# Side-chain substitutions in a minibinder against a DUF305 protein

The target is a DUF305 domain-containing protein from Methylobacteriaceae.

Target sequence: MVDRGYPLRRLRVKDYNDNDVRFIRGMIPHHEMAIRMASTEIVYGSNPWAKQLALSIKAAQKAEIDQMRAWLTQRGLSESGGGHSM

Starting binder, a 91-residue minibinder: SDAELIDRLFERAIRDLKLAIIMFNESQDKDAGASDEVREENREQLLDHIRFLKEYGSFVSPERYKDARELIKAAQKAMKAYGVEDEFFEE

Predicted complex (target, then binder):
Amino acid sequence: MVDRGYPLRRLRVKDYNDNDVRFIRGMIPHHEMAIRMASTEIVYGSNPWAKQLALSIKAAQKAEIDQMRAWLTQRGLSESGGGHSM
Amino acid sequence: SDAELIDRLFERAIRDLKLAIIMFNESQDKDAGASDEVREENREQLLDHIRFLKEYGSFVSPERYKDARELIKAAQKAMKAYGVEDEFFEE
């Protein structure tokens, strides 16, 4: 839900709470860390099983970072904001 | 739905922790030839993934955090077996 024309309706009801926002904001850098970890295993690891897991983690998590960023943008929220539920 | 997204992302954090545990354990194998820098990096990555789950787990997905806590315990036990001191677990 995008809030673009505020004076026209009661569109300010949120579908999410502060815990959701806090989690999404924390999860973005966590995913970036996981991508770095997976990249290290792909390049330097010797275990084929672990390298395959790392490849799947890296691919899936890049798309999820885009999704999390879009989720925040669609709601007018920044990645680094310090909002409270109040 | 937002709940489905949150749940899926939490499962991803658990899967990330599993890889971090594997990489930590493999870097401790002396015959594998990992440098001290690699061992330290893998330890820090494992600690970071544990910290993330501890910080967000109980309020985001309490039911799934029950399983994550068991994995965290197993990871911490493995780290202690390789000489990682308890002070690293308090961050």
């Amino acid at each position: 839900m995008v809030d673009r024309g505020y004076p026209l309706r009661r569109l300010r009801v949120k579908d999410y709470n502060d815990n959701d926002v806090r989690f999404i904001r924390g999860m973005i850098p966590h995913h970036e860390m996981a991508i770095r970890m997976a990249s290290t295993e792909i390049v330097y690891g010797s275990n084929p099983w672990a390298k395959q897991l790392a490849l799947s983690i890296k691919a899936a998590q890049k798309a999820e970072i885009d999704q999390m960023r879009a989720w925040l943008t669609q709601r007018g929220l920044s990645e680094s904001g310090g909002g409270h539920s109040m | 739905s937002d709940a489905e997204l949150i749940d899926r992302l939490f499962e991803r954090a658990i899967r990330d922790l599993k890889l971090a545990i594997i990489m930590f354990n493999e870097s401790q194998d002396k015959d594998a030839g990992a440098s001290d820098e690699v061992r330290e990096e893998n330890r820090e990555q494992l600690l970071d993934h544990i910290r993330f789950l501890k910080e967000y787990g109980s309020f985001v997905s309490p039911e799934r955090y029950k399983d994550a806590r068991e994995l965290i315990k197993a990871a911490q036990k493995a780290m202690k077996a390789y000489g990682v001191e308890d002070e690293f677990f308090e961050e």

All structures and outcomes here are computed predictions, and real binding may differ.

## Along binder helix 1

L19I is far inferior by the score to the starting design, which serves as the initial reference. In helix 1 of the binder, L19 nestles among target residues M37, A38, L53, A54 and I57, whereas the variant cannot be placed on the target with confidence. Isoleucine is just as hydrophobic but branches closer to the backbone, which suggests that this nonpolar patch is selective for shape.

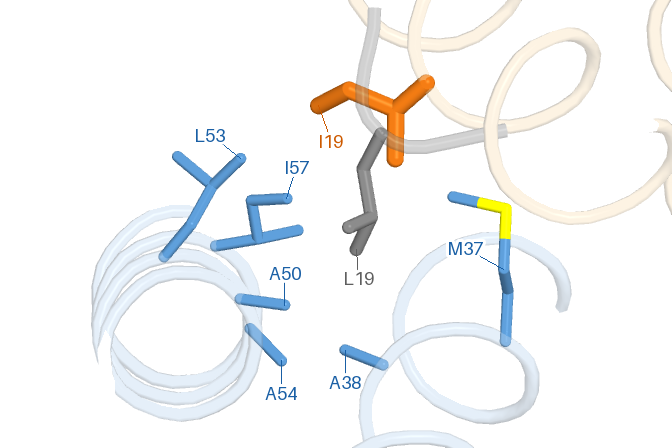
L19I with target M37, A38, L53, A54 and I57, showing the old side chain in gray, the new one in orange and the target's residues in blue. Each close-up shows one of several predicted models, with close polar atoms joined by dashes; the text goes by what most predictions agree on, which may be fewer bonds.

S27A, farther along the same helix, leaves predicted affinity essentially unchanged. Neither serine nor alanine makes a lasting contact with the target, so the hydroxyl appears dispensable. Binder L9 loses its contact with target E64 at no evident cost, and the reference keeps S27.

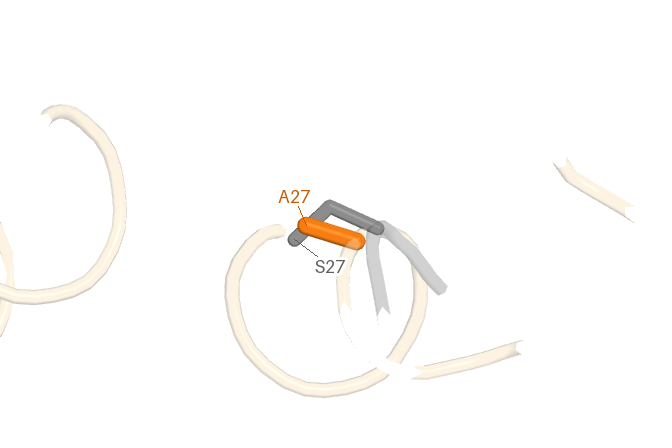
S27A, with no target residue near enough to be drawn.

With A13M, predicted affinity is lower. The helix 1 alanine only grazes target M27 and H30, while methionine lies against target F23 and M27. Elsewhere, binder E26 loses its hydrogen bond to target N47. The larger side chain may shift how the helix sits, offsetting the added nonpolar contact, and it is not retained.

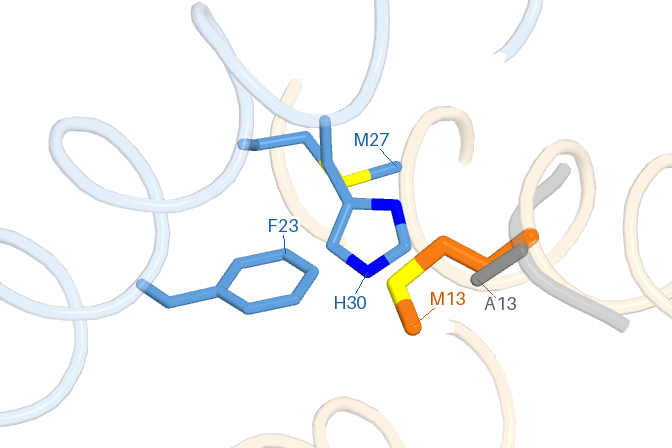
A13M beside target F23, M27 and H30.

## Binder helix 2 and the target surface from F23 to M33

D48K is superior by the score and becomes the new reference. In binder helix 2, both aspartate and lysine rest against target M33, and binder A13 now makes firmer contact with target M27. Lysine's longer aliphatic stem may be a better neighbor for methionine than a short, charged aspartate. No new salt bridge to the target appears, however, and the contacts do not fully explain the gain.

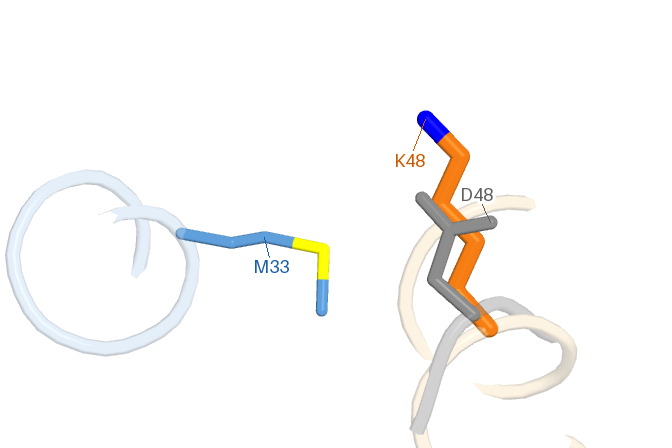
D48K next to target M33.

Predicted affinity is much lower for F52I than for the D48K reference. The F52 ring, also in helix 2, covers target F23, G26, M27 and H30, of which isoleucine reaches only H30. Binder H49 also loses a hydrogen bond to H30, and binder E26 no longer lies against target N47, although binder I22 gains contact with target W49. A flat ring probably suits the shallow surface at G26 better than a short, branched chain does.

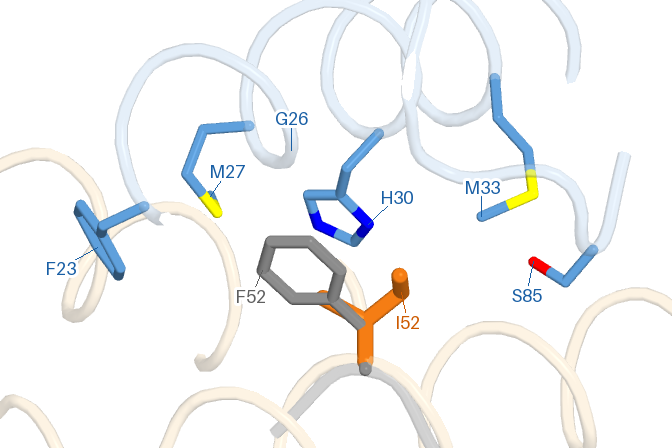
F52I with target F23, G26, M27, H30 and M33.

F52A is likewise far inferior by the score. Cutting the side chain back to a methyl group removes the ring that spans target F23, G26, M27 and H30, and no reliable binding arrangement is predicted. The ring appears to be an anchor, and F52 stays.

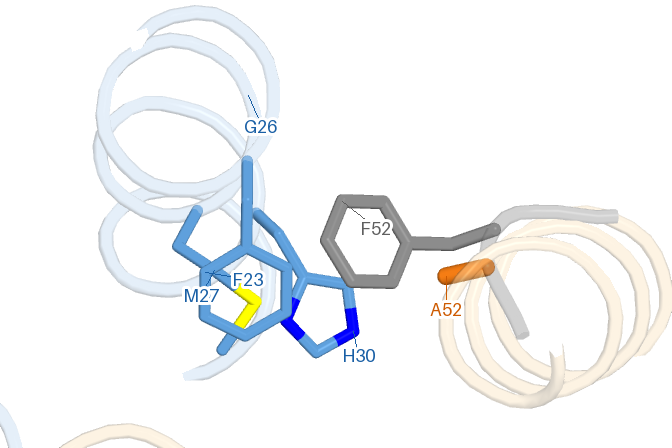
F52A opposite target F23, G26, M27 and H30.

## The N-terminal end of helix 1

D2T scores about level with the reference. Binder D2 forms a salt bridge with target R75 and both touches and hydrogen bonds to target W71, but it sits close to the like charge of target D15. Threonine keeps the W71 interactions, hydrogen bonds to D15, including its backbone, and touches target D20. Relief of the repulsion may be balanced by the loss of the salt bridge and of the contact between binder A13 and target M27. The substitution is not adopted.

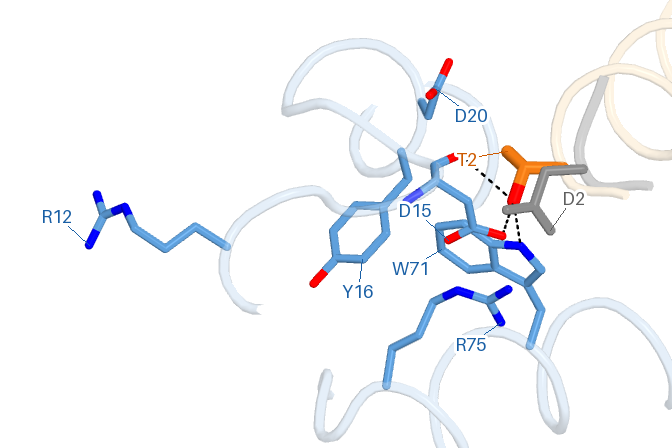
D2T among target D15, D20, W71 and R75.

I6K makes no appreciable difference to predicted affinity. Binder I6 lies against target D20, F23 and I24, whereas lysine keeps F23 and forms a salt bridge with D20. Binder I22, Y56 and F59 gain contacts, while binder D2 loses its packing and its salt bridge to target R75. These exchanges seem to cancel, and the reference is unchanged.

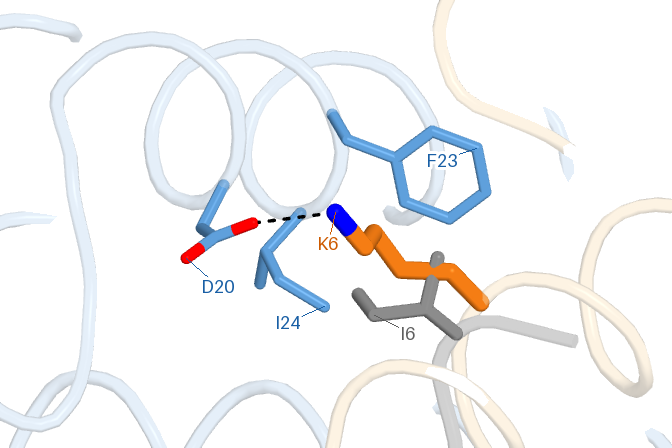
I6K with target D20, F23 and I24.

For L9M, the score again holds steady. Binder L9 meets target F23, M27 and M68, and methionine keeps F23 and M68 while trading M27 for E64. Nearby, binder L5 gains target I24 and binder I6 loses F23. The site seems to accept either nonpolar side chain, and leucine remains.

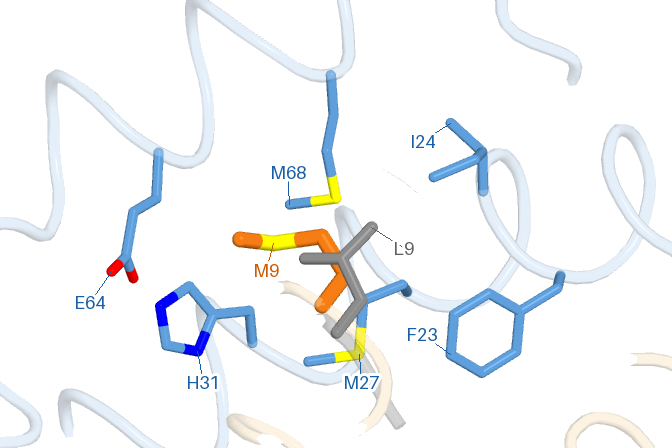
L9M facing target F23, M27, E64 and M68.

## Helix 1 near target M37 and W71

M23G gives a much lower predicted affinity. Binder M23 lies across target M37 and E41, and with glycine the complex has no dependable predicted arrangement. Glycine offers no side chain to cover this surface and tends to destabilize helices, and either effect could contribute.

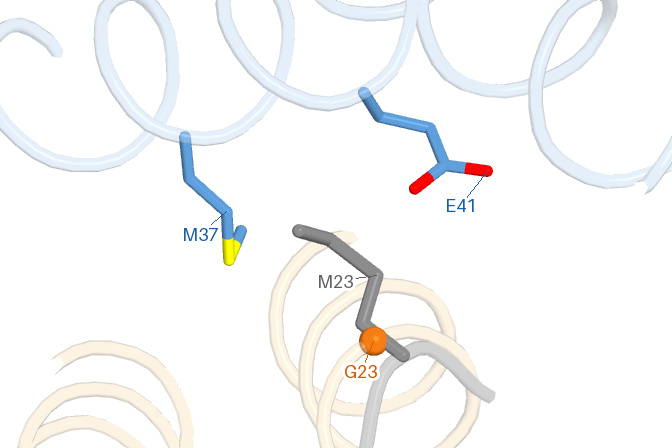
M23G near target M37 and E41.

Predicted affinity is higher with D2M, so the reference now carries D2M/D48K. Methionine gives up the aspartate's salt bridge to target R75 and hydrogen bond to target W71, but rests against W71 and target D20 and brings no negative charge near target D15. Binder Y56 and F59 gain contact with target G26 and F23, respectively, while binder L5 and I6 lose some packing. Since threonine also removes the charge without a gain, the longer nonpolar side chain probably matters too.

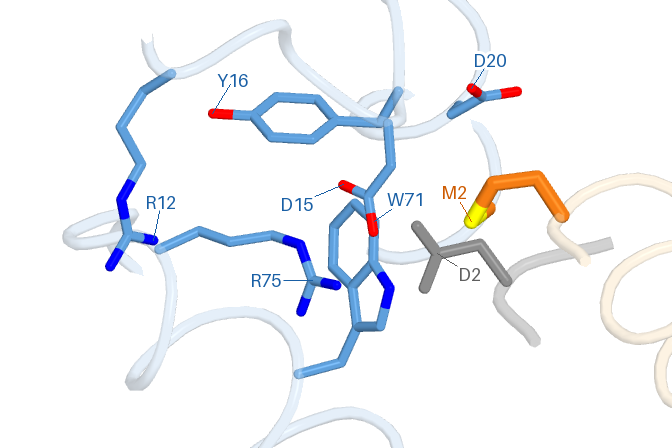
D2M with target D15, D20, W71 and R75.

## Position 6 and binder helix 3

I6K, now on the D2M/D48K reference, once more leaves the score about where it was. Isoleucine here touches only target F23, and lysine adds packing and a salt bridge with target D20. Binder M2 gains target I24 as binder F10 loses F23. An ion pair at the edge of an interface competes with water, which may be why it adds little. I6 is kept.

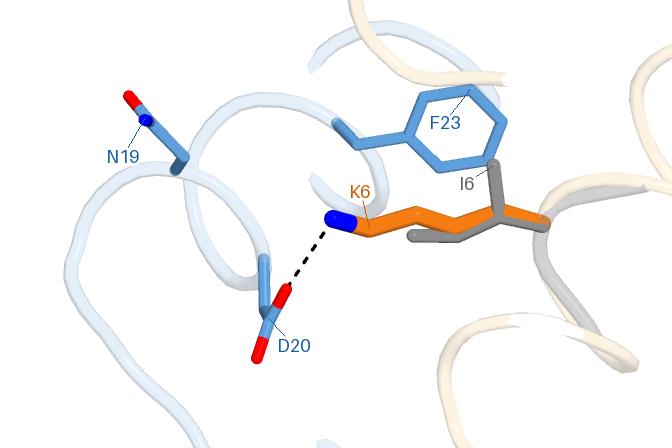
I6K beside target N19, D20 and F23.

L71V has no clear effect on predicted affinity and is not carried forward. The position lies in binder helix 3, where neither leucine nor valine makes sustained contact with the target, so a conservative substitution has little at the interface to alter.

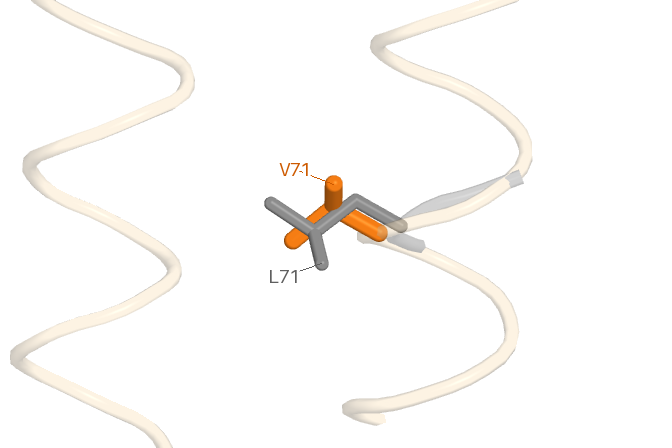
L71V, with no target residue close enough to appear.

## Around target M37

M23H is far inferior to the reference by the score. Binder M23 contacts target M37, T40 and E41 in this complex. Histidine retains M37 and E41 and adds a hydrogen bond to E41, but it loses T40, and binder A20 parts from M37. A rigid, polar ring probably follows this surface less well than flexible methionine, and the hydrogen bond does not compensate.

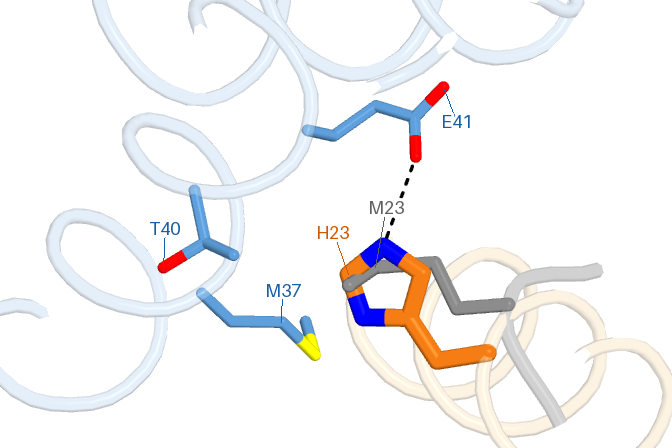
M23H against target M37, T40 and E41.

Q45V is on a par with the reference in predicted affinity. The glutamine in binder helix 2 just brushes target M33 and M37, whereas valine settles against M37. Because binder A20 loses its own contact with M37, the substitution may simply exchange one small nonpolar contact for another. Q45 remains.

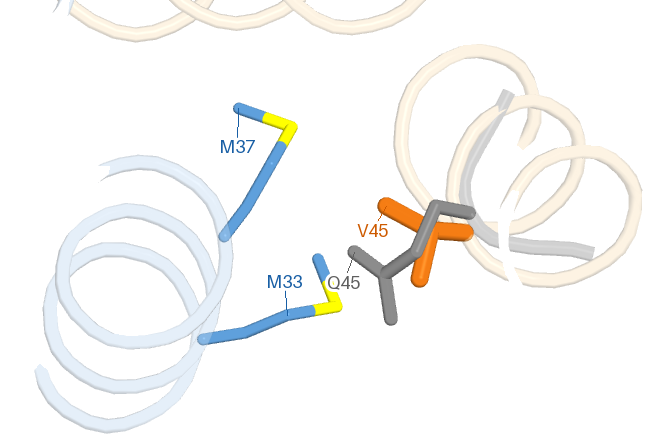
Q45V near target M33 and M37.

## Around target F23 and G26

Predicted affinity is lower with F52Y, though the drop is smaller than with isoleucine or alanine. Binder F52 contacts target G26, M27 and H30 in the reference. Tyrosine keeps M27 and H30 but loses G26, as does binder Y56. The ring seems to preserve part of the fit, while the added hydroxyl may hinder close approach to the target helix.

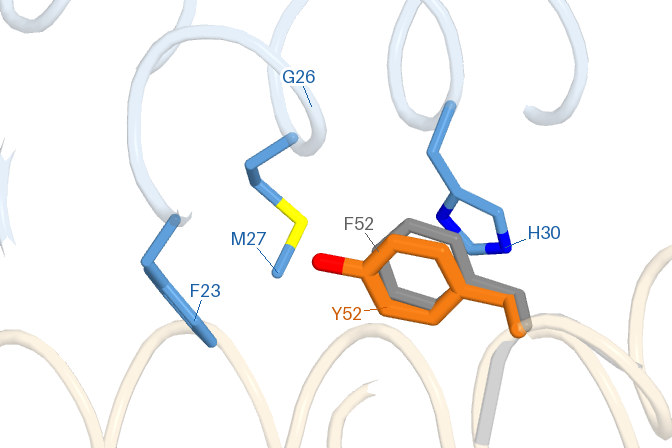
F52Y with target F23, G26, M27 and H30.

I6M is neither superior nor inferior by the score. Methionine keeps the isoleucine's contact with target F23 and extends to target D20. As with lysine, binder M2 gains target I24 and binder F10 loses F23. Position 6 thus appears tolerant, and the reference stands.

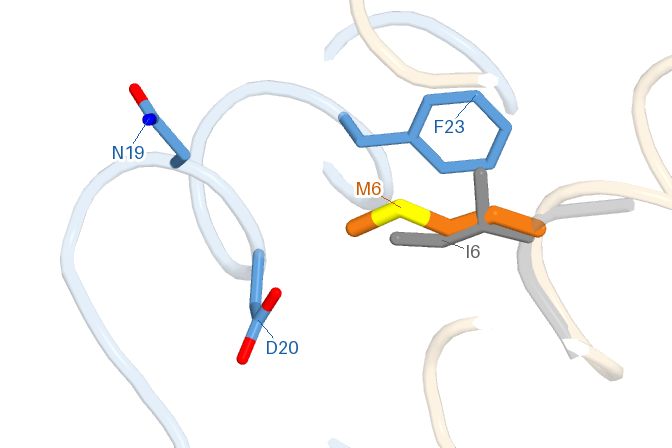
I6M alongside target N19, D20 and F23.

## Between target M37 and A54

L19R lowers predicted affinity sharply. In place of the leucine's close fit among target M37, A38, L53, A54 and I57, no convincing complex is predicted. Arginine would put a long, charged side chain into a nonpolar site. Taken with the isoleucine variant, this suggests that both hydrophobicity and shape matter here.

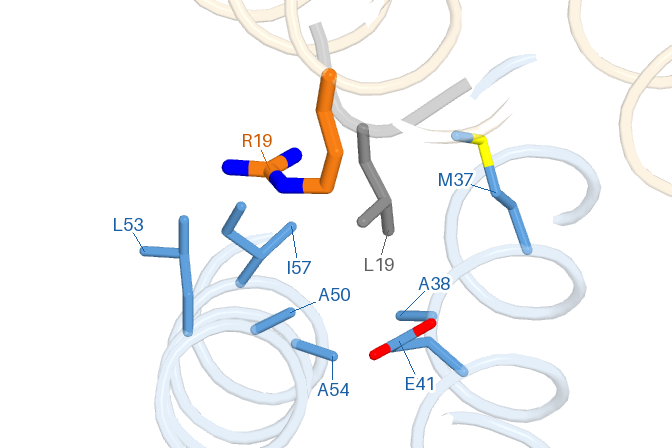
L19R among target M37, A38, E41, L53, A54 and I57.

By the score, M23W is far inferior. Like methionine, tryptophan touches target M37 and E41, but it loses T40 and reaches target A38 and A54, which binder L19 also contacts. L19 in turn loses M37, and binder R12 and R15 lose interactions with target H31 and S56, respectively. New contacts from binder V38 to target Y44 and from binder E41 to target R36 do not make up the difference. The bulky ring probably crowds the leucine site and displaces the binder, so M23 is retained.

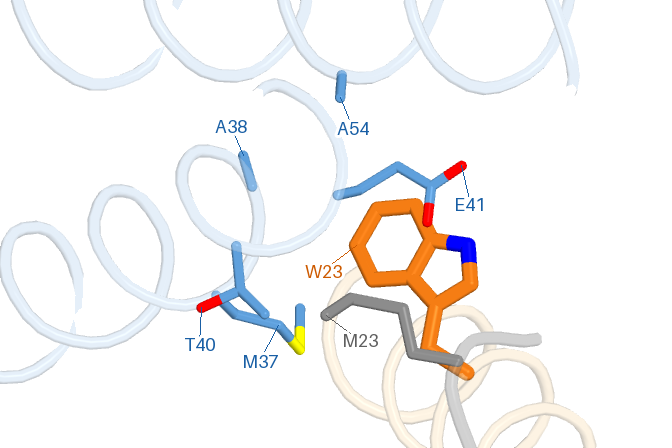
M23W with target M37, A38, T40, E41 and A54.

## The complete interface

The best design overall is D2M/D48K. Its predicted affinity is much higher than that of the starting design, and its interface is modelled with confidence.

Final binder sequence: SMAELIDRLFERAIRDLKLAIIMFNESQDKDAGASDEVREENREQLLKHIRFLKEYGSFVSPERYKDARELIKAAQKAMKAYGVEDEFFEE

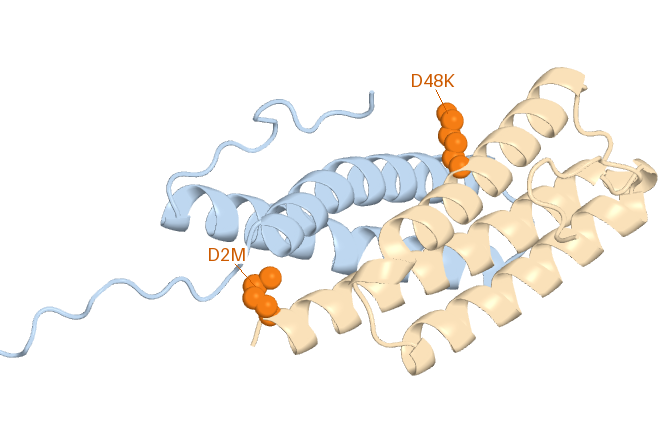
The whole final complex, with the target in pale blue, the binder in pale orange and the side chains that differ from the start as orange spheres.

The predictions favor a binder built on three closely fitted hydrophobic side chains. Position 19 calls for leucine in the patch formed by target M37, A38, L53, A54 and I57. Position 23 calls for flexible methionine across target M37, T40 and E41, and position 52 for phenylalanine over target G26, M27 and H30. Around these, binder R12 forms a salt bridge with target E64, and binder D16 and H49 hydrogen bond to target Q61 and H30, respectively, although no variant tests these residues.

The predicted gains come from replacing aspartates at the periphery with longer side chains: methionine at binder position 2, against target D20 and W71, and lysine at position 48, against target M33. Binder positions 6, 9 and 45 tolerate the alternatives tried without benefit, as do positions 27 and 71, which make no lasting contact with the target.

The predictions disfavor isoleucine or arginine at binder position 19, glycine or the rings of histidine and tryptophan at 23, loss or hydroxylation of the ring at 52, and the bulk of methionine at 13. On this target, they favor keeping the fit of the central side chains over adding a hydrogen bond or extra contact that disturbs it.